Designing a minibinder against a bacterial PIN domain-containing protein

The target is a bacterial PIN domain-containing protein: MSALLLDTHVWLWYAEGVARRLKPSVVNQIEDALLTNRLHVSAVSVWEIGLLVAKNRITLSAPVKDWVQHAATIPGLRLSPLDWQSALESTVLPGMPHADPADRLLVATARISGYTLVTRDQKILDYGKAGHINVLAA

The starting binder is: QRLLTKKEMLRRYLRLARKAARGGLSGEEEAEKEEMERIKAEARASGAYSEADLEYFRQLKAWYERAKAQ

All structures and binding effects here are computed predictions, not measurements.

In the starting binder, K7 contacts the target's N28, E31, D32 and L35, while W63 rests on the target's H70, I74 and P75. Does K to G at position 7, with W to S at position 63, strengthen or weaken the complex? It is predicted to weaken it greatly. The binder sits differently, with G7 just grazing target Y14 and S63 holding no lasting contact. Shrinking both side chains probably removes anchors from helices 1 and 3.

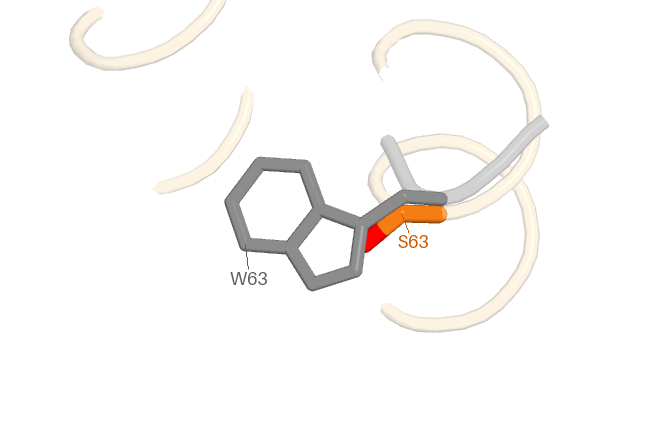
W to S at position 63, with the old side chain gray and the new orange; target residues, blue in other close-ups, are too distant to appear. In every panel, a dashed line is a polar contact in that particular model; the text follows the consensus of the predictions, so the two can differ.

Binder R22 forms a salt bridge with target E16. Would the binder bind better or worse after R to K at position 22 and W to K at position 63, beside target H70? Much worse, the prediction suggests. No reliable placement emerges. Since lysine preserves the charge at 22, the lost aromatic ring is the likelier cause, though neither mutation is tested alone.

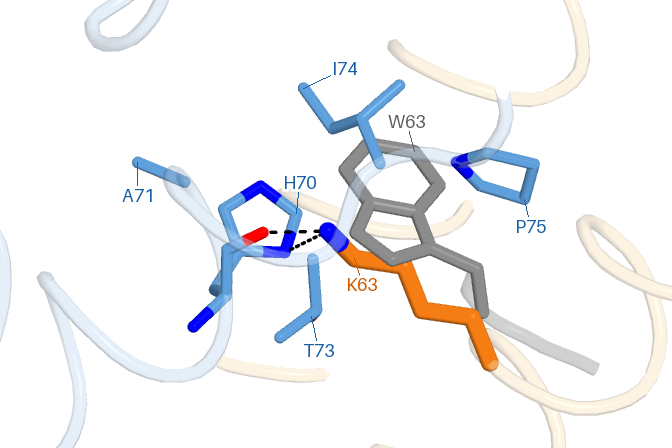
W to K at position 63, with target H70, T73, I74 and P75.

Binder K7 pairs with target D32, binder L14 touches target I74, and binder Y56 lies against target L35 and P75. Would K to M at position 7, L to V at position 14 and Y to E at position 56 help or hurt the interaction? They are expected to hurt badly. The binding arrangement becomes uncertain, perhaps because a salt bridge is removed and a charge replaces a ring beside nonpolar residues.

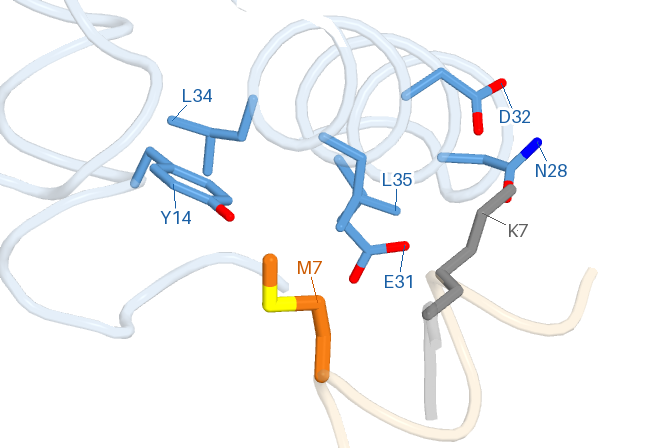
K to M at position 7, overlaid on the earlier pose, with target N28, E31, D32 and L35.

Binder R18 hydrogen-bonds to the backbone of target Y14, binder Q59 touches target P75, and binder R66 skims target H70 and T73. Do R to L at position 18, Q to D at position 59 and R to N at position 66 strengthen or weaken the complex? They weaken it, as modelled. D59 still touches target P75, but L18 only brushes target A15 and N66 has no stable partner. Binder R22 also loses its bonds to target E16, so lost polar contacts may be responsible.

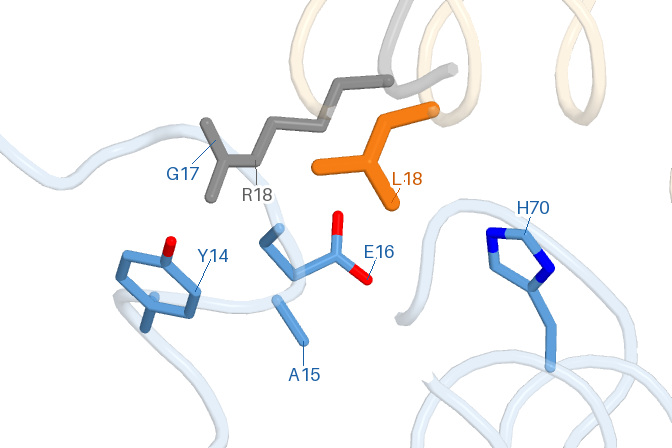
R to L at position 18, with target Y14, A15, E16 and G17.

Binder L10 nestles against target E31, L34 and L35, and binder W63 hydrogen-bonds to target H70. Would binding be better or worse after L to H at position 10 and W to N at position 63? Far worse, by prediction. The binder finds no convincing position, plausibly because both helices trade hydrophobic surface for polar groups.

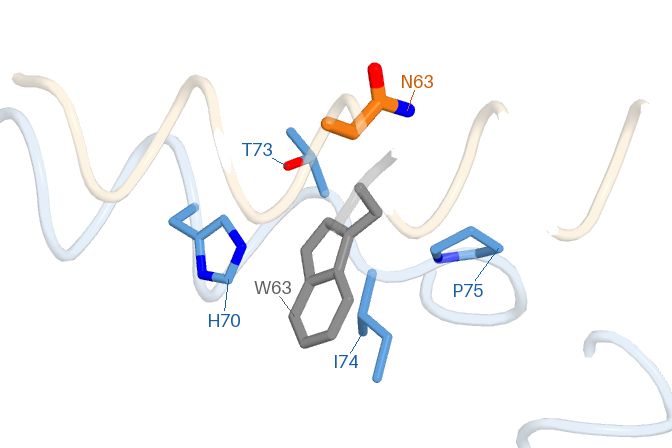
W to N at position 63, overlaid on the earlier pose, with target H70, T73, I74 and P75.

Binder Q59 and W63 both lean on target P75. Would Q to Y at position 59 and W to R at position 63 help or hurt? They hurt predicted binding severely. The new contacts cannot be assigned with confidence, but a ring at 59 apparently does not make up for placing a flexible, charged side chain at 63.

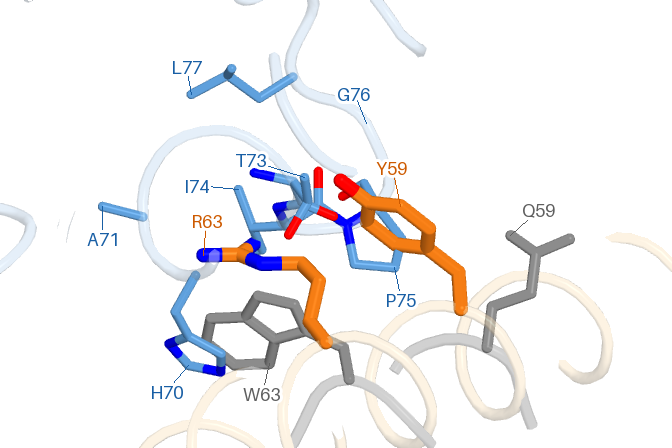
Q to Y at position 59 and W to R at position 63, overlaid on the earlier pose, with target H70, I74 and P75.

The binder's K7, R18 and A67 contact the target's D32, G17 and H70, respectively. Do K to S at position 7, R to I at position 18 and A to S at position 67 strengthen or weaken the complex? The computed complex is much weaker. The binder shifts: S7 hydrogen-bonds to target E31, I18 meets target A62 and H70, and binder L10 leaves target L34 and L35. The long, basic side chains may help hold helix 1 in register.

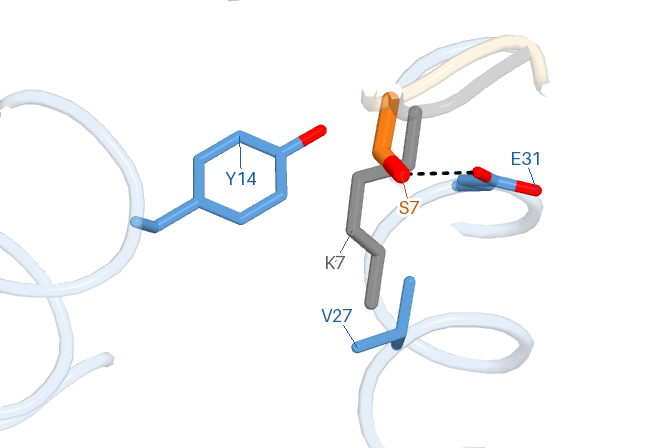
K to S at position 7, with the old binder overlaid on the new pose beside target Y14, V27 and E31.

Binder K6 brushes target L35, while binder Y56 and W63 both contact target P75. Would the binder bind better or worse after K to I at position 6, Y to M at position 56 and W to N at position 63? Far worse is the prediction. No dependable binding mode appears, possibly because helix 3 loses both of its target-facing rings.

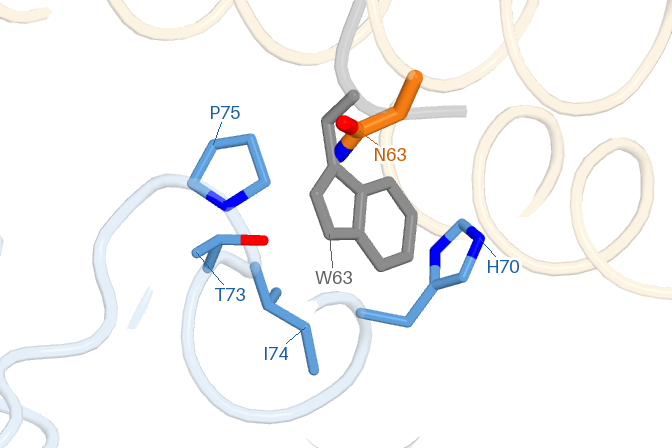
W to N at position 63, with target H70, T73, I74 and P75.

Binder R11 bonds to target N28 and E31, and binder L60 touches target P75. Would R to Y at position 11 and L to M at position 60 help or hurt the interaction? They are predicted to hurt it greatly. M60 reaches target I74 as well as P75, but Y11 makes no lasting contact, and binder W63 loses a hydrogen bond to target H70. The missing salt bridge to target E31 is a likely cause.

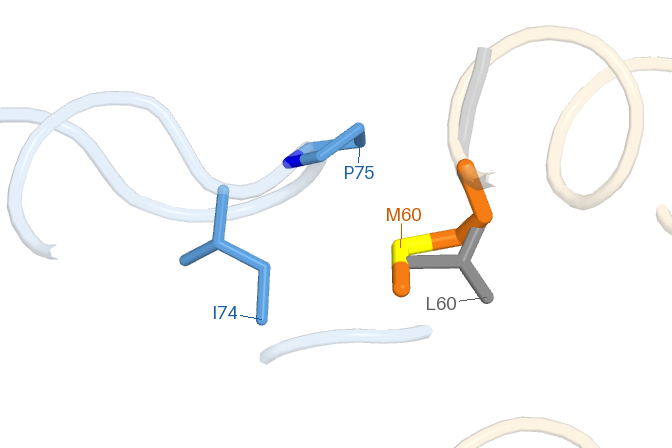
L to M at position 60, with target I74 and P75.

Binder L10 rests on target L34 and L35, binder R11 pairs with target E31, and binder W63 contacts target H70. Do L to R at position 10, R to A at position 11 and W to R at position 63 strengthen or weaken the complex? They are expected to weaken it sharply, and the starting design remains the running best. The variant has no clear placement, perhaps because charges replace hydrophobic side chains while a salt bridge is removed.

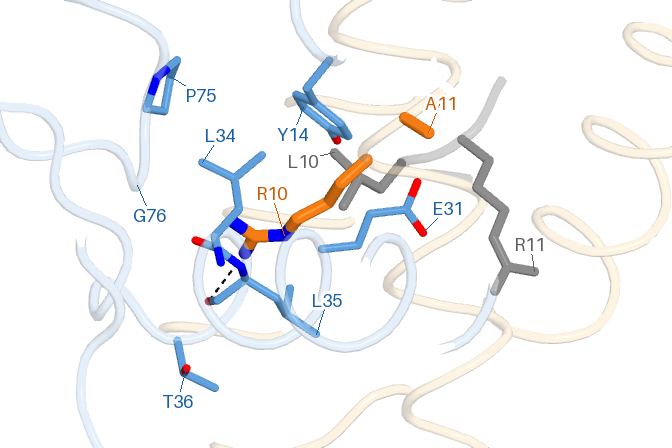
L to R at position 10 and R to A at position 11, with target E31, L34 and L35.

Binder A21 scarcely reaches target S61, and binder A67 sits against target H70. Would binding be better or worse after A to L at position 21 and A to L at position 67? Better, according to the prediction, and both mutations carry forward into the running best. L21 fits against target A62, D66, W67 and H70, while L67 stays on target H70. The leucines probably fill space that alanine leaves empty. The new contacts point to position 21, but the two effects are not separated.

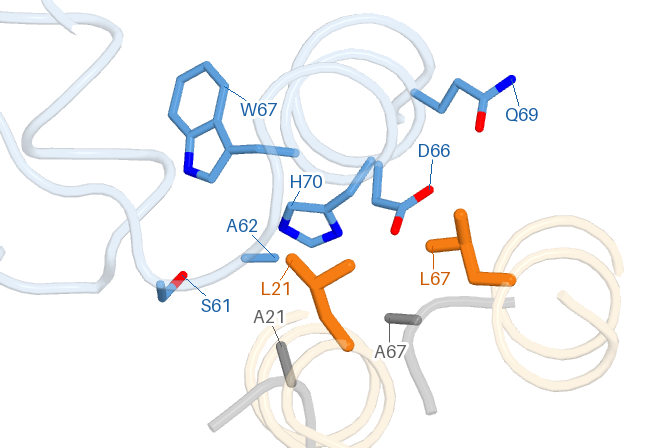
A to L at positions 21 and 67, with target A62, D66, W67 and H70.

Binder Y56 now lies on target L34, L35 and P75 and hydrogen-bonds to the backbone of that proline, which binder L60 also touches. Would Y to M at position 56 and L to I at position 60 help or hurt? They hurt the modelled interaction greatly. Both replacements still touch that proline, but methionine cannot supply tyrosine's hydrogen bond to its backbone, and binder L21 loses target W67. Hydrophobic contact alone may be insufficient at 56.

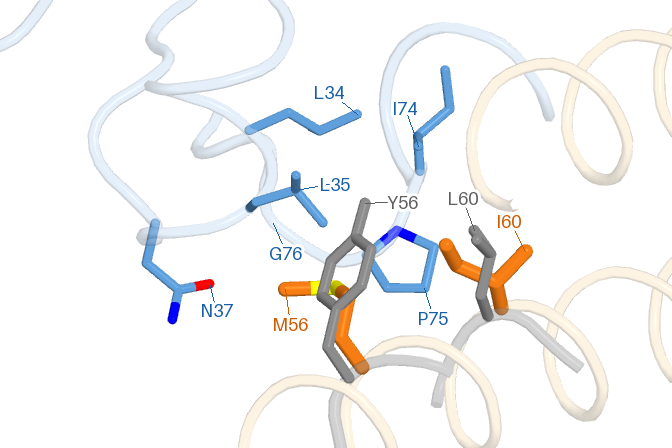
Y to M at position 56 and L to I at position 60, with target L35, P75 and G76.

Binder R11 pairs with target E31, binder R18 lies along target E16 and G17, and binder L21 covers the patch around target W67. Do R to Q at position 11, R to M at position 18 and L to E at position 21 strengthen or weaken the complex? They greatly weaken it in the prediction. Q11 hydrogen-bonds to target E31, M18 touches target E16, and E21 hydrogen-bonds to target S61 and H70. These bonds seem poor compensation for the salt bridge and leucine's packing.

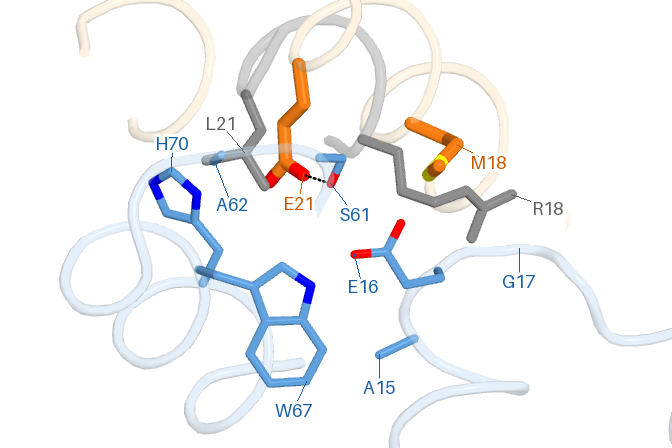
L to E at position 21 and R to M at position 18, with target E16, S61, W67 and H70.

The binder's K6, L21 and W63 touch the target's L35, W67 and T73, respectively. Would binding be better or worse after K to I at position 6, L to Y at position 21 and W to L at position 63? Much worse, as computed. I6 keeps target L35, but Y21 loses target D66 and W67, and L63 only skims its target neighbours. Shape probably matters as well as hydrophobicity.

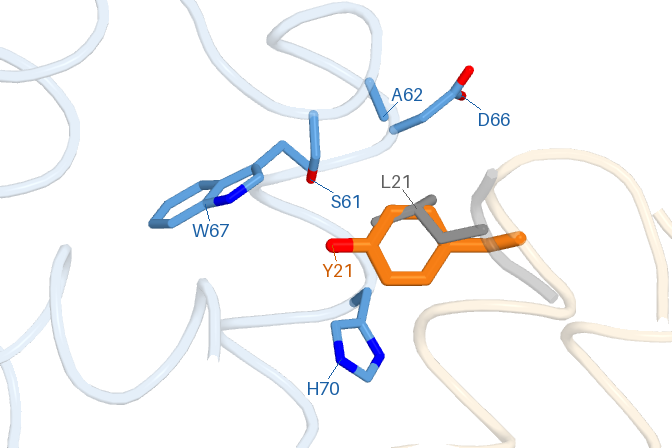
L to Y at position 21, with target A62, D66, W67 and H70.

Binder R18 contacts target E16 and G17, and binder Y56 hydrogen-bonds to target P75. Would R to I at position 18 and Y to L at position 56 help or hurt? They are predicted to hurt. The binder slides, with I18 meeting target I74, L56 keeping only target L35, and binder K7 losing its hydrogen bonds to target N28. The shorter, nonpolar replacements may be unable to hold the original alignment.

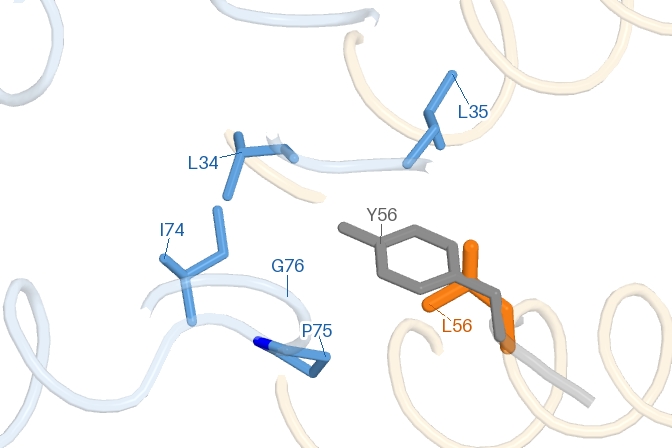
Y to L at position 56, with target L34, L35 and P75.

Binder L10 presses on target E31 and L34, while binder Q70 grazes target Q69. Do L to V at position 10 and Q to I at position 70 strengthen or weaken the complex? The modelled complex is far weaker. I70 reaches target D66, but V10 only brushes target L34 and L35, and binder L21 loses target D66 and W67. Valine may be too short here.

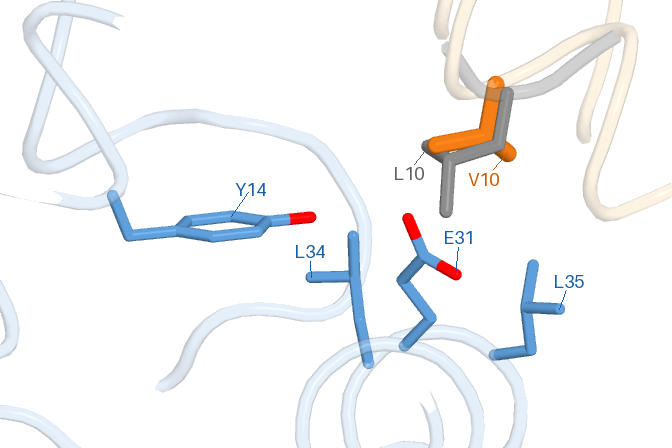
L to V at position 10, with target E31, L34 and L35.

Binder R2 and K33 have no lasting target contacts, while binder W63 touches target H70, T73, I74 and P75. Would the binder bind better or worse after R to P at position 2, K to D at position 33 and W to H at position 63? Better, by prediction, and all three mutations are kept. H63 hydrogen-bonds to target H70 and rests against it, T73 and P75. A compact, polar ring may suit this site, although the other mutations could contribute in ways the contacts do not explain.

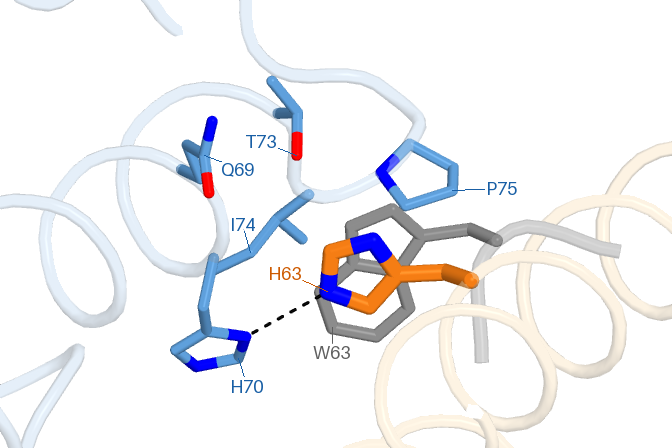
W to H at position 63, with target H70, T73, I74 and P75.

The overall best carries P2, L21, D33, H63 and L67, and is predicted to bind far better than the start: QPLLTKKEMLRRYLRLARKALRGGLSGEEEAEDEEMERIKAEARASGAYSEADLEYFRQLKAHYERLKAQ

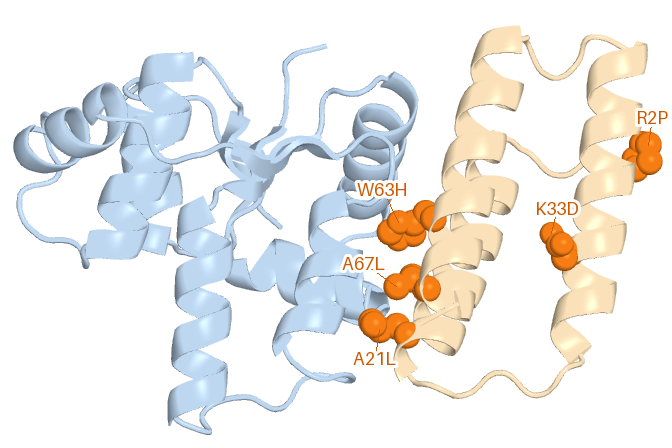
The final complex, with the target pale blue, the binder pale orange and side chains that differ from the start as orange spheres.

What does this target want from a binder? On helix 1, the predictions favor positive side chains at 7, 11 and 22, facing target D32, E31 and E16, and arginine at 18. They favor leucines at 10, 14 and 21, against target L34, I74 and W67. On helix 3, they favor tyrosine at 56 bonding to the backbone of target P75, binder Q59 and L60 against that proline, and a hydrogen-bonding ring at 63 with leucine at 67 beside target H70. Because the mutations come in groups, individual preferences remain inferences. The predictions argue against removing the salt bridges, shortening or adding polarity at 10, putting glutamate or tyrosine at 21, and giving up the rings at 56 and 63.